A binder for this site on the DUF488 domain-containing protein from Leptospira has to cover exposed leucine and isoleucine side chains that lie among glutamates and lysines. The problem is to shield the nonpolar surface from water without stranding the charges beside it.

Target sequence: MKVYTSYFANVRKLPEHIVPISIARYARYWKGQKYFPLAPDADTLKMPLEEYTDRFLTKLSKLSVETVILELGILSEGKDFALLCYEKPGDFCHRRLVAEWIEEKTGIKIEEYKAEKQEETKQPNLL

Starting design, a 65-residue minibinder: MSEEQREKREKFARILRENRDFLKIIAKHRNGGKDVDDAELEEFMELLMRAFDRYLRGDKSFQQN

A model of the two together, with the target as the first chain:
Amino acid sequence: MKVYTSYFANVRKLPEHIVPISIARYARYWKGQKYFPLAPDADTLKMPLEEYTDRFLTKLSKLSVETVILELGILSEGKDFALLCYEKPGDFCHRRLVAEWIEEKTGIKIEEYKAEKQEETKQPNLL
Amino acid sequence: MSEEQREKREKFARILRENRDFLKIIAKHRNGGKDVDDAELEEFMELLMRAFDRYLRGDKSFQQN
Repeated sequence: MKVYTSYFANVRKLPEHIVPISIARYARYWKGQKYFPLAPDADTLKMPLEEYTDRFLTKLSKLSVETVILELGILSEGKDFALLCYEKPGDFCHRRLVAEWIEEKTGIKIEEYKAEKQEETKQPNLL
Repeated sequence: MSEEQREKREKFARILRENRDFLKIIAKHRNGGKDVDDAELEEFMELLMRAFDRYLRGDKSFQQN
């Protein structure tokens, strides 16, 4: 079982064996699996980045990482899964904080899903 | 239990057996960082099957907040 991060606009590129699970507080048109314990609280979303990060990491510190992973594995029905949030201007998303938290606690490596093996943007080609 | 739910349950049980190394990592963390033996791992897998059965019956309480 592998764990990934991704974002809603990339869901159609996920293979069938990777179950998308939203960890966003608000995802109005999302009909798939959702996991709110990893979503920022509504008041956290209103805060500047530094305070946002501090509040969200505090929320994570109160969770059992093993319980979180087991519950996500139940929602994926034992398949691989991808934790989704929106891609926001300014590049930072709480899914990265979650990935780092899980990796630090368990050693499980969590990568952003890259569609297909013909990924050319990862290496500077000719340029 | 519907036929669909029974198929999901059997598939989940098979997946757990196929992913013992991953489950050992999680069980080790739950066990205070100490490795678990085969009997302890089987007990852990039984707990997971019971939780999955609740999920199949529609218990979604764990995904809130």

All structures and outcomes here are estimates from a structure prediction model, and none has been measured.

The binder's first helix runs past target Met1, Glu66, Ile108 and Gly78, its second covers target Leu70 and Ile74, and its tail loop reaches target Leu75 and Lys34 to Phe36. Each step makes two swaps in the binder and is compared with the parent, the best design up to that point.

## Step 1: positions 12 and 44

With leucine in place of Phe12 and tyrosine in place of Phe44, the design underperforms in silico. Phe12, in the first helix, rests against target Glu77 and Gly78, whereas leucine meets Leu70 and Ile74 in a shifted pose. In the second helix, Tyr44 gives up target Leu70 and only grazes Glu66. Binder Lys11 also takes over from Lys8 in the salt bridge to target Glu77. Either swap could drive the rearrangement, and the parent is kept.

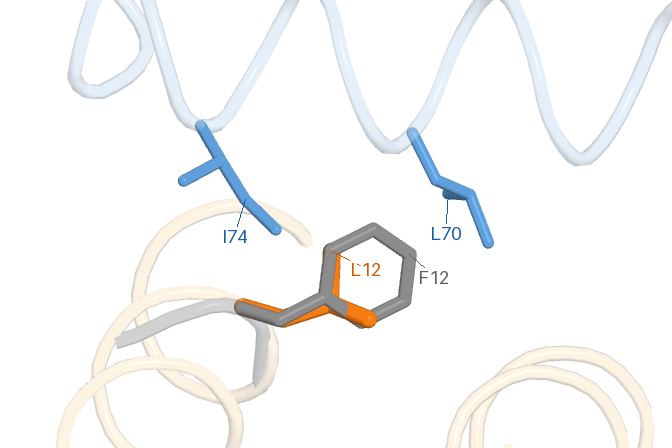
Leucine in place of Phe12 near target Leu70 and Ile74, with the old binder laid onto the new pose, the old side chain gray, the new one orange and target residues blue. Throughout, dashed lines are the polar contacts of just the one model drawn; the text follows the consensus of the predictions, so the two can differ.

## Step 2: positions 8 and 29

Arginine in place of Lys8 and glutamine in place of His29 are predicted to improve binding. Both lie in the first helix. Arg8 keeps the salt bridge to target Glu77. Gln29 retains histidine's hydrogen bond to the backbone of target Lys105, loses the one to Glu66 while still touching that residue, and adds contact with Thr106. Arginine's broad charged group or glutamine's flexibility may give a better fit, but their effects cannot be separated. Both are carried forward.

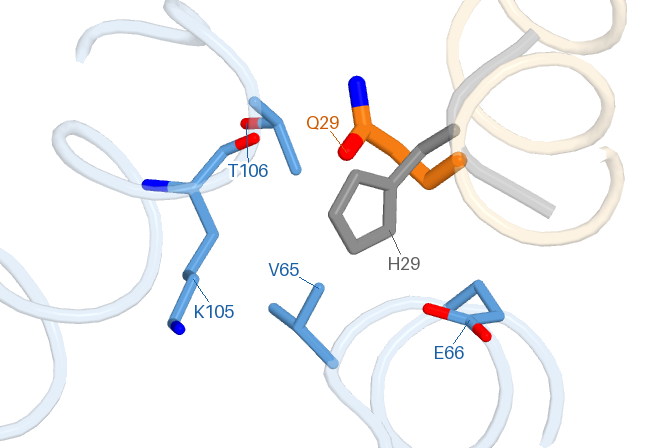
Glutamine in place of His29, with target Glu66, Lys105 and Thr106.

## Step 3: positions 12 and 30

Tyrosine in place of Phe12 and histidine in place of Arg30 leave predicted binding about the same. Tyr12 covers target Glu77 and Gly78 as phenylalanine does, plausibly because either flat ring can lie close over a glycine. His30 hardly reaches target Glu66, which arginine contacts, and binder Gln29 loses target Thr106. The parent stands.

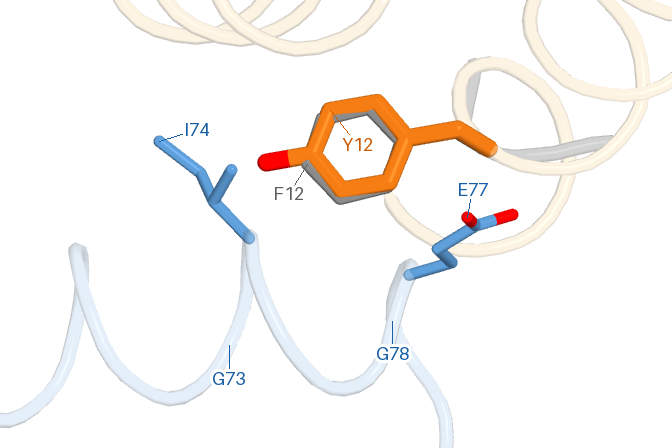
Tyrosine in place of Phe12, with target Glu77 and Gly78.

## Step 4: positions 62 and 64

Given tyrosine in place of Phe62 and valine in place of Gln64, the binder is less likely to bind, by the model. In the tail, Phe62 lies against target Glu71, Ile74 and Leu75, but tyrosine keeps only Leu75. Gln64 skims target Phe36 and Pro37, while valine moves to Leu70 and forms a backbone hydrogen bond with Glu71. The first helix meanwhile loses its hydrogen bonds to the backbone of target Met1 and Lys105 and one grip on Ile108, which may outweigh the gains. Neither swap is kept.

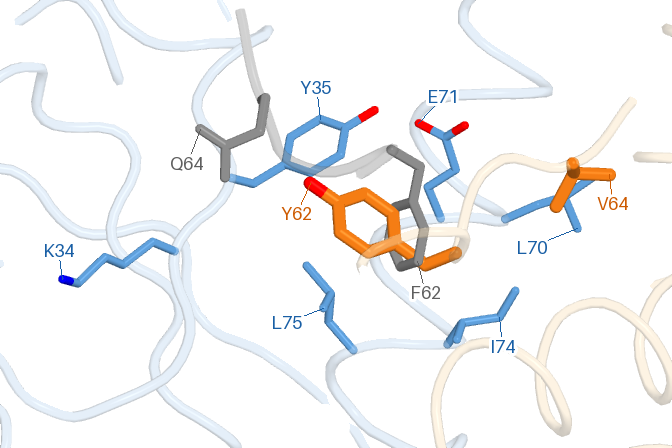
Tyrosine in place of Phe62 and valine in place of Gln64 near target Leu70, Glu71, Ile74 and Leu75, with the old binder laid onto the new pose.

## Step 5: positions 26 and 64

Valine in place of Ile26, with glutamate in place of Gln64, performs on a par with the parent in silico. The shorter branched side chain in the first helix still touches target Glu66 and Leu70, though no longer Ile69. Glu64 stays as peripheral as glutamine, and binder Lys60 gains a hydrogen bond to target Gln33. A small trim at position 26 appears tolerable, but the parent remains.

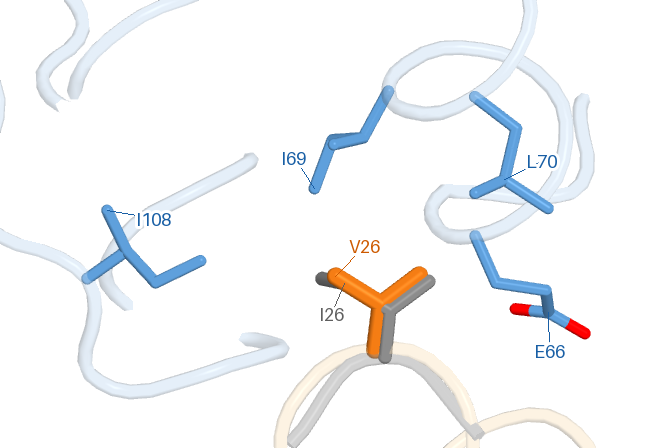
Valine in place of Ile26, with target Glu66, Ile69 and Leu70.

## Step 6: positions 8 and 29

Leucine in place of Arg8 and histidine in place of Gln29 are predicted to impair binding severely. The model cannot place this variant reliably, so its contacts are unknown. Leucine cannot form arginine's salt bridge with target Glu77, and histidine replaces a glutamine bonded to the backbone of target Lys105. Since the starting design accommodates His29, the nonpolar Leu8 is the likelier cause, although it is not tested alone. Both swaps are dropped.

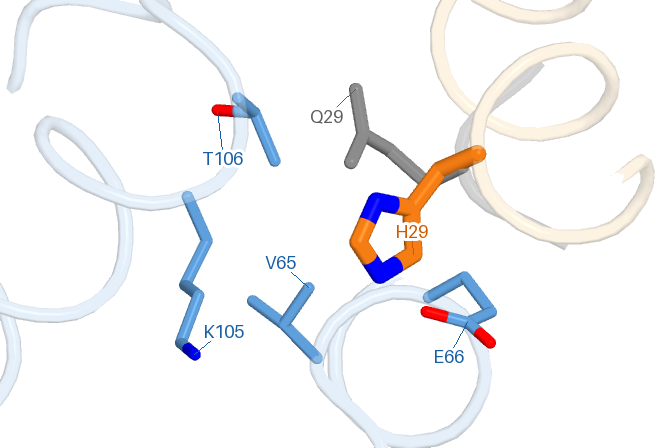
Histidine in place of Gln29 near target Glu66, Lys105 and Thr106, with the variant laid onto the parent's pose.

## Step 7: positions 26 and 55

A variant with phenylalanine in place of both Ile26 and Tyr55 underperforms the parent in silico. Phe26 keeps target Glu66 and Ile69 but trades Leu70 for Ile108, and nearby binder Gln29 loses its hold on target Lys105 and Thr106. In the second helix, Phe55 still covers target Ile74 and Glu77 and adds Leu75, but has no hydroxyl to bond with Gln33. Crowding at 26 or the missing hydroxyl could be responsible, and the parent is retained.

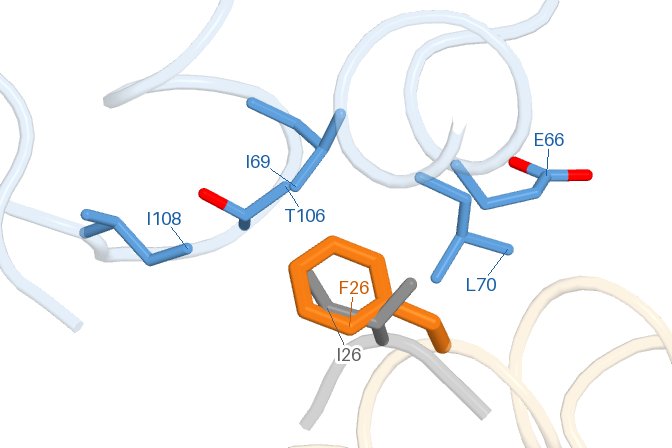
Phenylalanine in place of Ile26, with target Glu66, Ile69, Leu70 and Ile108.

## Step 8: positions 15 and 48

With glutamate in place of Ile15 and tyrosine in place of Leu48, the design is more likely to bind, by the model. Glu15, in the first helix, touches target Gly78 as isoleucine does. In the second helix, Leu48 reaches only target Leu70, whereas tyrosine spans Leu70 and Ile74 and hydrogen bonds to the Leu70 backbone. Binder Asn19 also settles against target Met1. The contacts point toward the tyrosine, though a polar residue at 15 may help too. This variant becomes the parent.

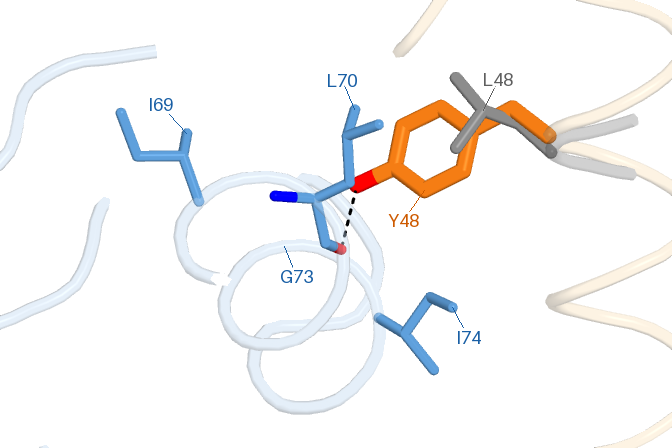
Tyrosine in place of Leu48, with target Leu70 and Ile74.

## Step 9: positions 23 and 47

Valine in place of Leu23 and methionine in place of Leu47 make little difference to predicted binding. Neither leucine has a lasting contact with the target, nor does Val23. The longer Met47 reaches target Leu70 from the second helix, but binder Ile26 loses that same residue, so the changes may cancel. The parent is unchanged.

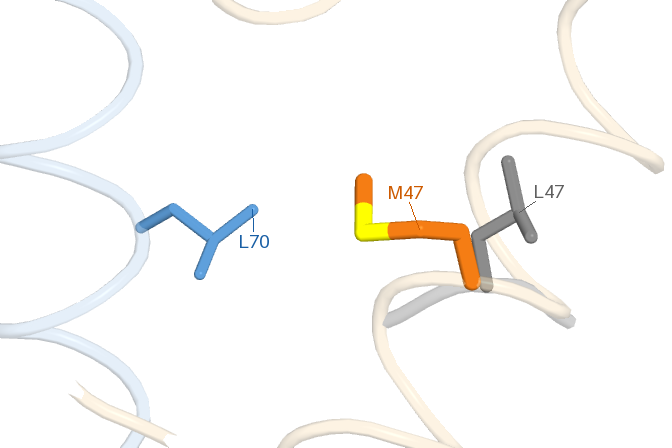
Methionine in place of Leu47, with target Leu70.

## Step 10: positions 8 and 48

The model finds glutamine in place of Arg8 and tryptophan in place of Tyr48 about as likely to bind as the parent. Gln8 only brushes target Glu77, without a salt bridge. Trp48 gives up tyrosine's hydrogen bond and Ile74 contact but spreads over target Met1, Ile69, Leu70 and Gly73, while binder Ile26 and Phe44 lose Leu70. The larger ring may offset these losses, and neither polar bond looks indispensable. The swaps are not adopted.

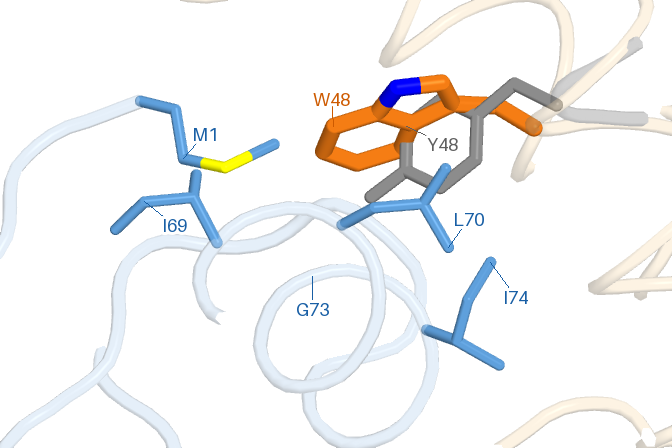
Tryptophan in place of Tyr48, with target Met1, Ile69, Leu70 and Gly73.

## Step 11: positions 15 and 65

Lysine in place of Glu15 and serine in place of Asn65 neither improve nor impair predicted binding appreciably. Lys15 keeps the contact with target Gly78 despite the reversed charge, suggesting that the sign matters little here. At the tail's end, Ser65 turns asparagine's faint contacts into backbone hydrogen bonds with target Arg25 and Lys59, perhaps too exposed to add much. The parent stays.

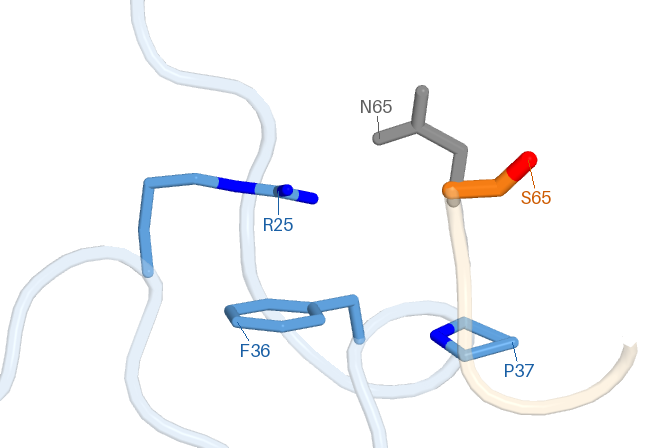
Serine in place of Asn65, with target Arg25, Phe36 and Pro37.

## Step 12: positions 44 and 48

With tryptophan in place of Phe44 and histidine in place of Tyr48, the design roughly matches the parent in silico. Trp44 keeps target Leu70 and extends to Glu66. The smaller His48 also keeps Leu70, but loses the hydrogen bond and Ile74, which binder Ala51 now touches. Coverage of this nonpolar patch seems to be redistributed with no net gain, and the parent is kept.

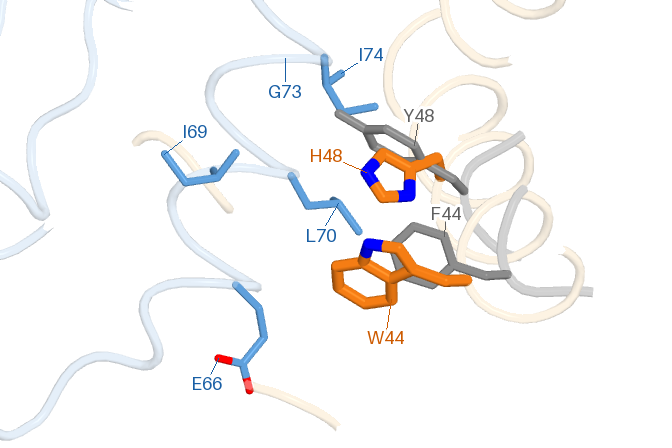
Tryptophan in place of Phe44 and histidine in place of Tyr48, with target Glu66, Leu70 and Ile74.

## Step 13: positions 15 and 51

Predicted binding holds about steady with asparagine in place of Glu15 and histidine in place of Ala51. Asn15 stays on target Gly78 and adds a hydrogen bond to the Glu77 backbone. In the second helix, Ala51 barely reaches target Ile74, while histidine contacts Leu70, again as binder Ile26 lets go of it. The new contacts bring no evident advantage, so neither swap is retained.

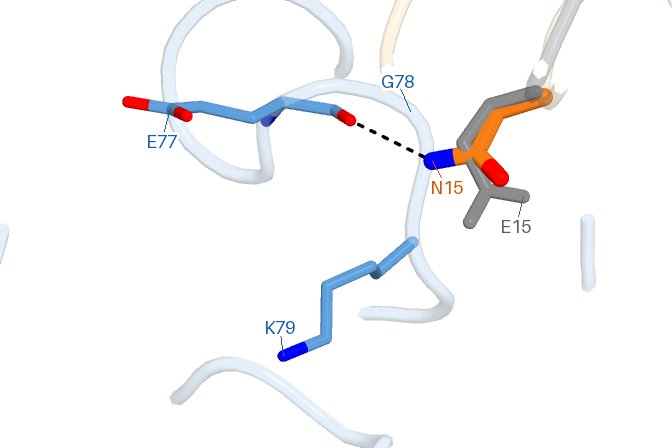
Asparagine in place of Glu15, with target Glu77 and Gly78.

## Step 14: positions 12 and 26

Arginine in place of both Phe12 and Ile26 makes the design far less likely to bind, by the model. No dependable arrangement of the complex emerges. In the parent, Phe12 covers target Glu77 and Gly78, and Ile26 sits against Glu66, Ile69 and Leu70. Although each position has a glutamate nearby, burying long, charged side chains there probably costs more than ion pairing can return. Either swap may be at fault, and both are discarded.

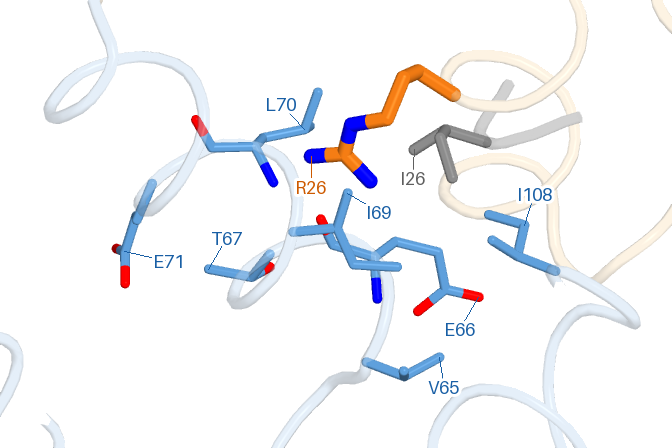
Arginine in place of Ile26 near target Glu66, Ile69 and Leu70, with the variant laid onto the parent's pose.

## Step 15: positions 8 and 62

Asparagine in place of Arg8 and tyrosine in place of Phe62 are predicted to impair binding. Asn8 scarcely reaches target Glu77, so the salt bridge is lost. Tyr62 keeps target Glu71 and Leu75 but leaves Ile74 for Tyr35 and Pro37, and its backbone bonds to that of Phe36. Binder Ile26 loses target Leu70. The new tail contacts apparently fail to make up for these losses, and the parent remains.

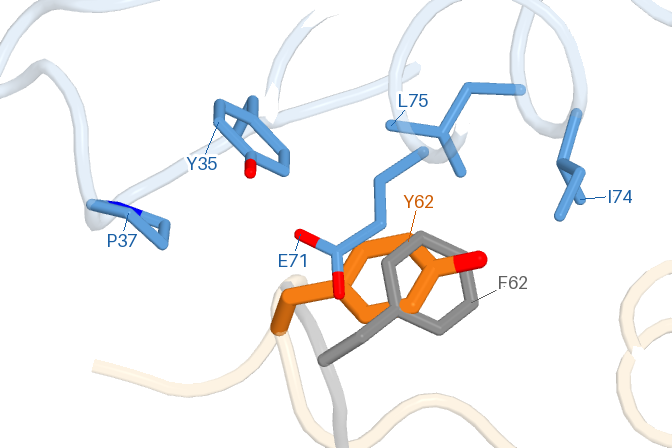
Tyrosine in place of Phe62, with target Tyr35, Pro37, Glu71, Ile74 and Leu75.

## Step 16: positions 22 and 62

The design with tyrosine in place of both Phe22 and Phe62 underperforms in silico. Tyr22, in the first helix, keeps phenylalanine's contacts with target Met1, Ile69 and Ile108, though its hydroxyl may suit these nonpolar neighbors poorly. Tyr62 repeats its move away from target Ile74, and binder Ile26 again loses target Leu70. Every variant carrying Tyr62 trails its parent and loses that ring's contact with Ile74, which implicates the swap without isolating it. The parent is kept.

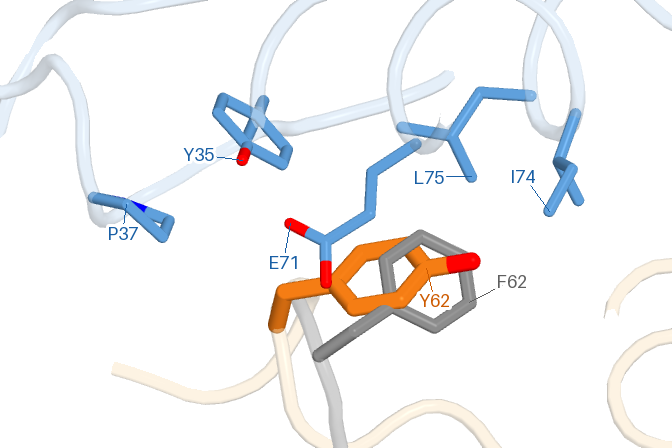
Tyrosine in place of Phe62, with target Tyr35, Pro37, Glu71, Ile74 and Leu75.

## The resulting design

The best design is the one from step 8, which differs from the start by Arg8, Glu15, Gln29 and Tyr48. It outperforms the starting design in silico, and its interface is predicted with confidence.

Final sequence: MSEEQRERREKFARELRENRDFLKIIAKQRNGGKDVDDAELEEFMELYMRAFDRYLRGDKSFQQN

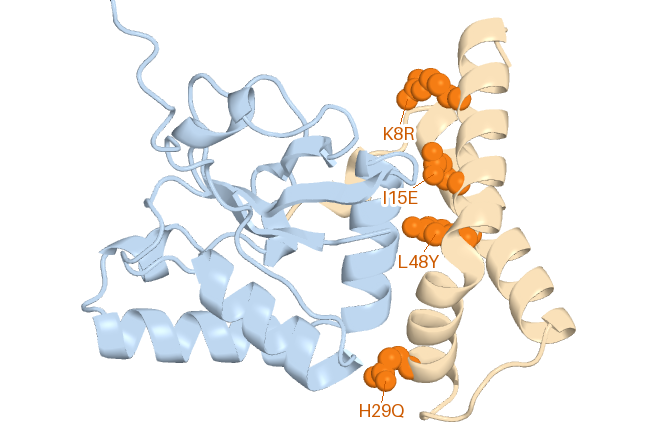
The final complex, with the target pale blue, the binder pale orange and side chains that differ from the start as orange spheres.

## What the predictions favor

The predictions favor a largely aromatic face over the target's Ile69 to Gly78 stretch. Binder Phe44, Tyr48, Phe52, Tyr55 and Phe62 together cover target Leu70, Ile74 and Leu75, while Phe22 and Ile25 cover target Ile108. Position 48 does well with tyrosine and tolerates tryptophan or histidine in the pairs tried. Position 12 suits phenylalanine or tyrosine over target Gly78, and position 26 suits isoleucine or valine.

Around the rim, the model favors polar residues: arginine at 8 facing target Glu77, and glutamine at 29 bonded to the backbone of target Lys105. Binder Asn19, Tyr55 and Gln63 add hydrogen bonds to target Met1, Gln33 and Lys34, respectively. Position 15 accepts acidic, basic or neutral polar side chains.

Because all swaps come in pairs, the cautions are inferences. The predictions argue most strongly against arginines at 12 and 26 together and leucine at 8 with histidine at 29, and most consistently against tyrosine at 62. Leucine at 12 with tyrosine at 44, and phenylalanine at both 26 and 55, are also disfavored. Extra contacts alone do not reliably improve predicted binding, particularly when they displace existing ones on target Leu70 and Ile74.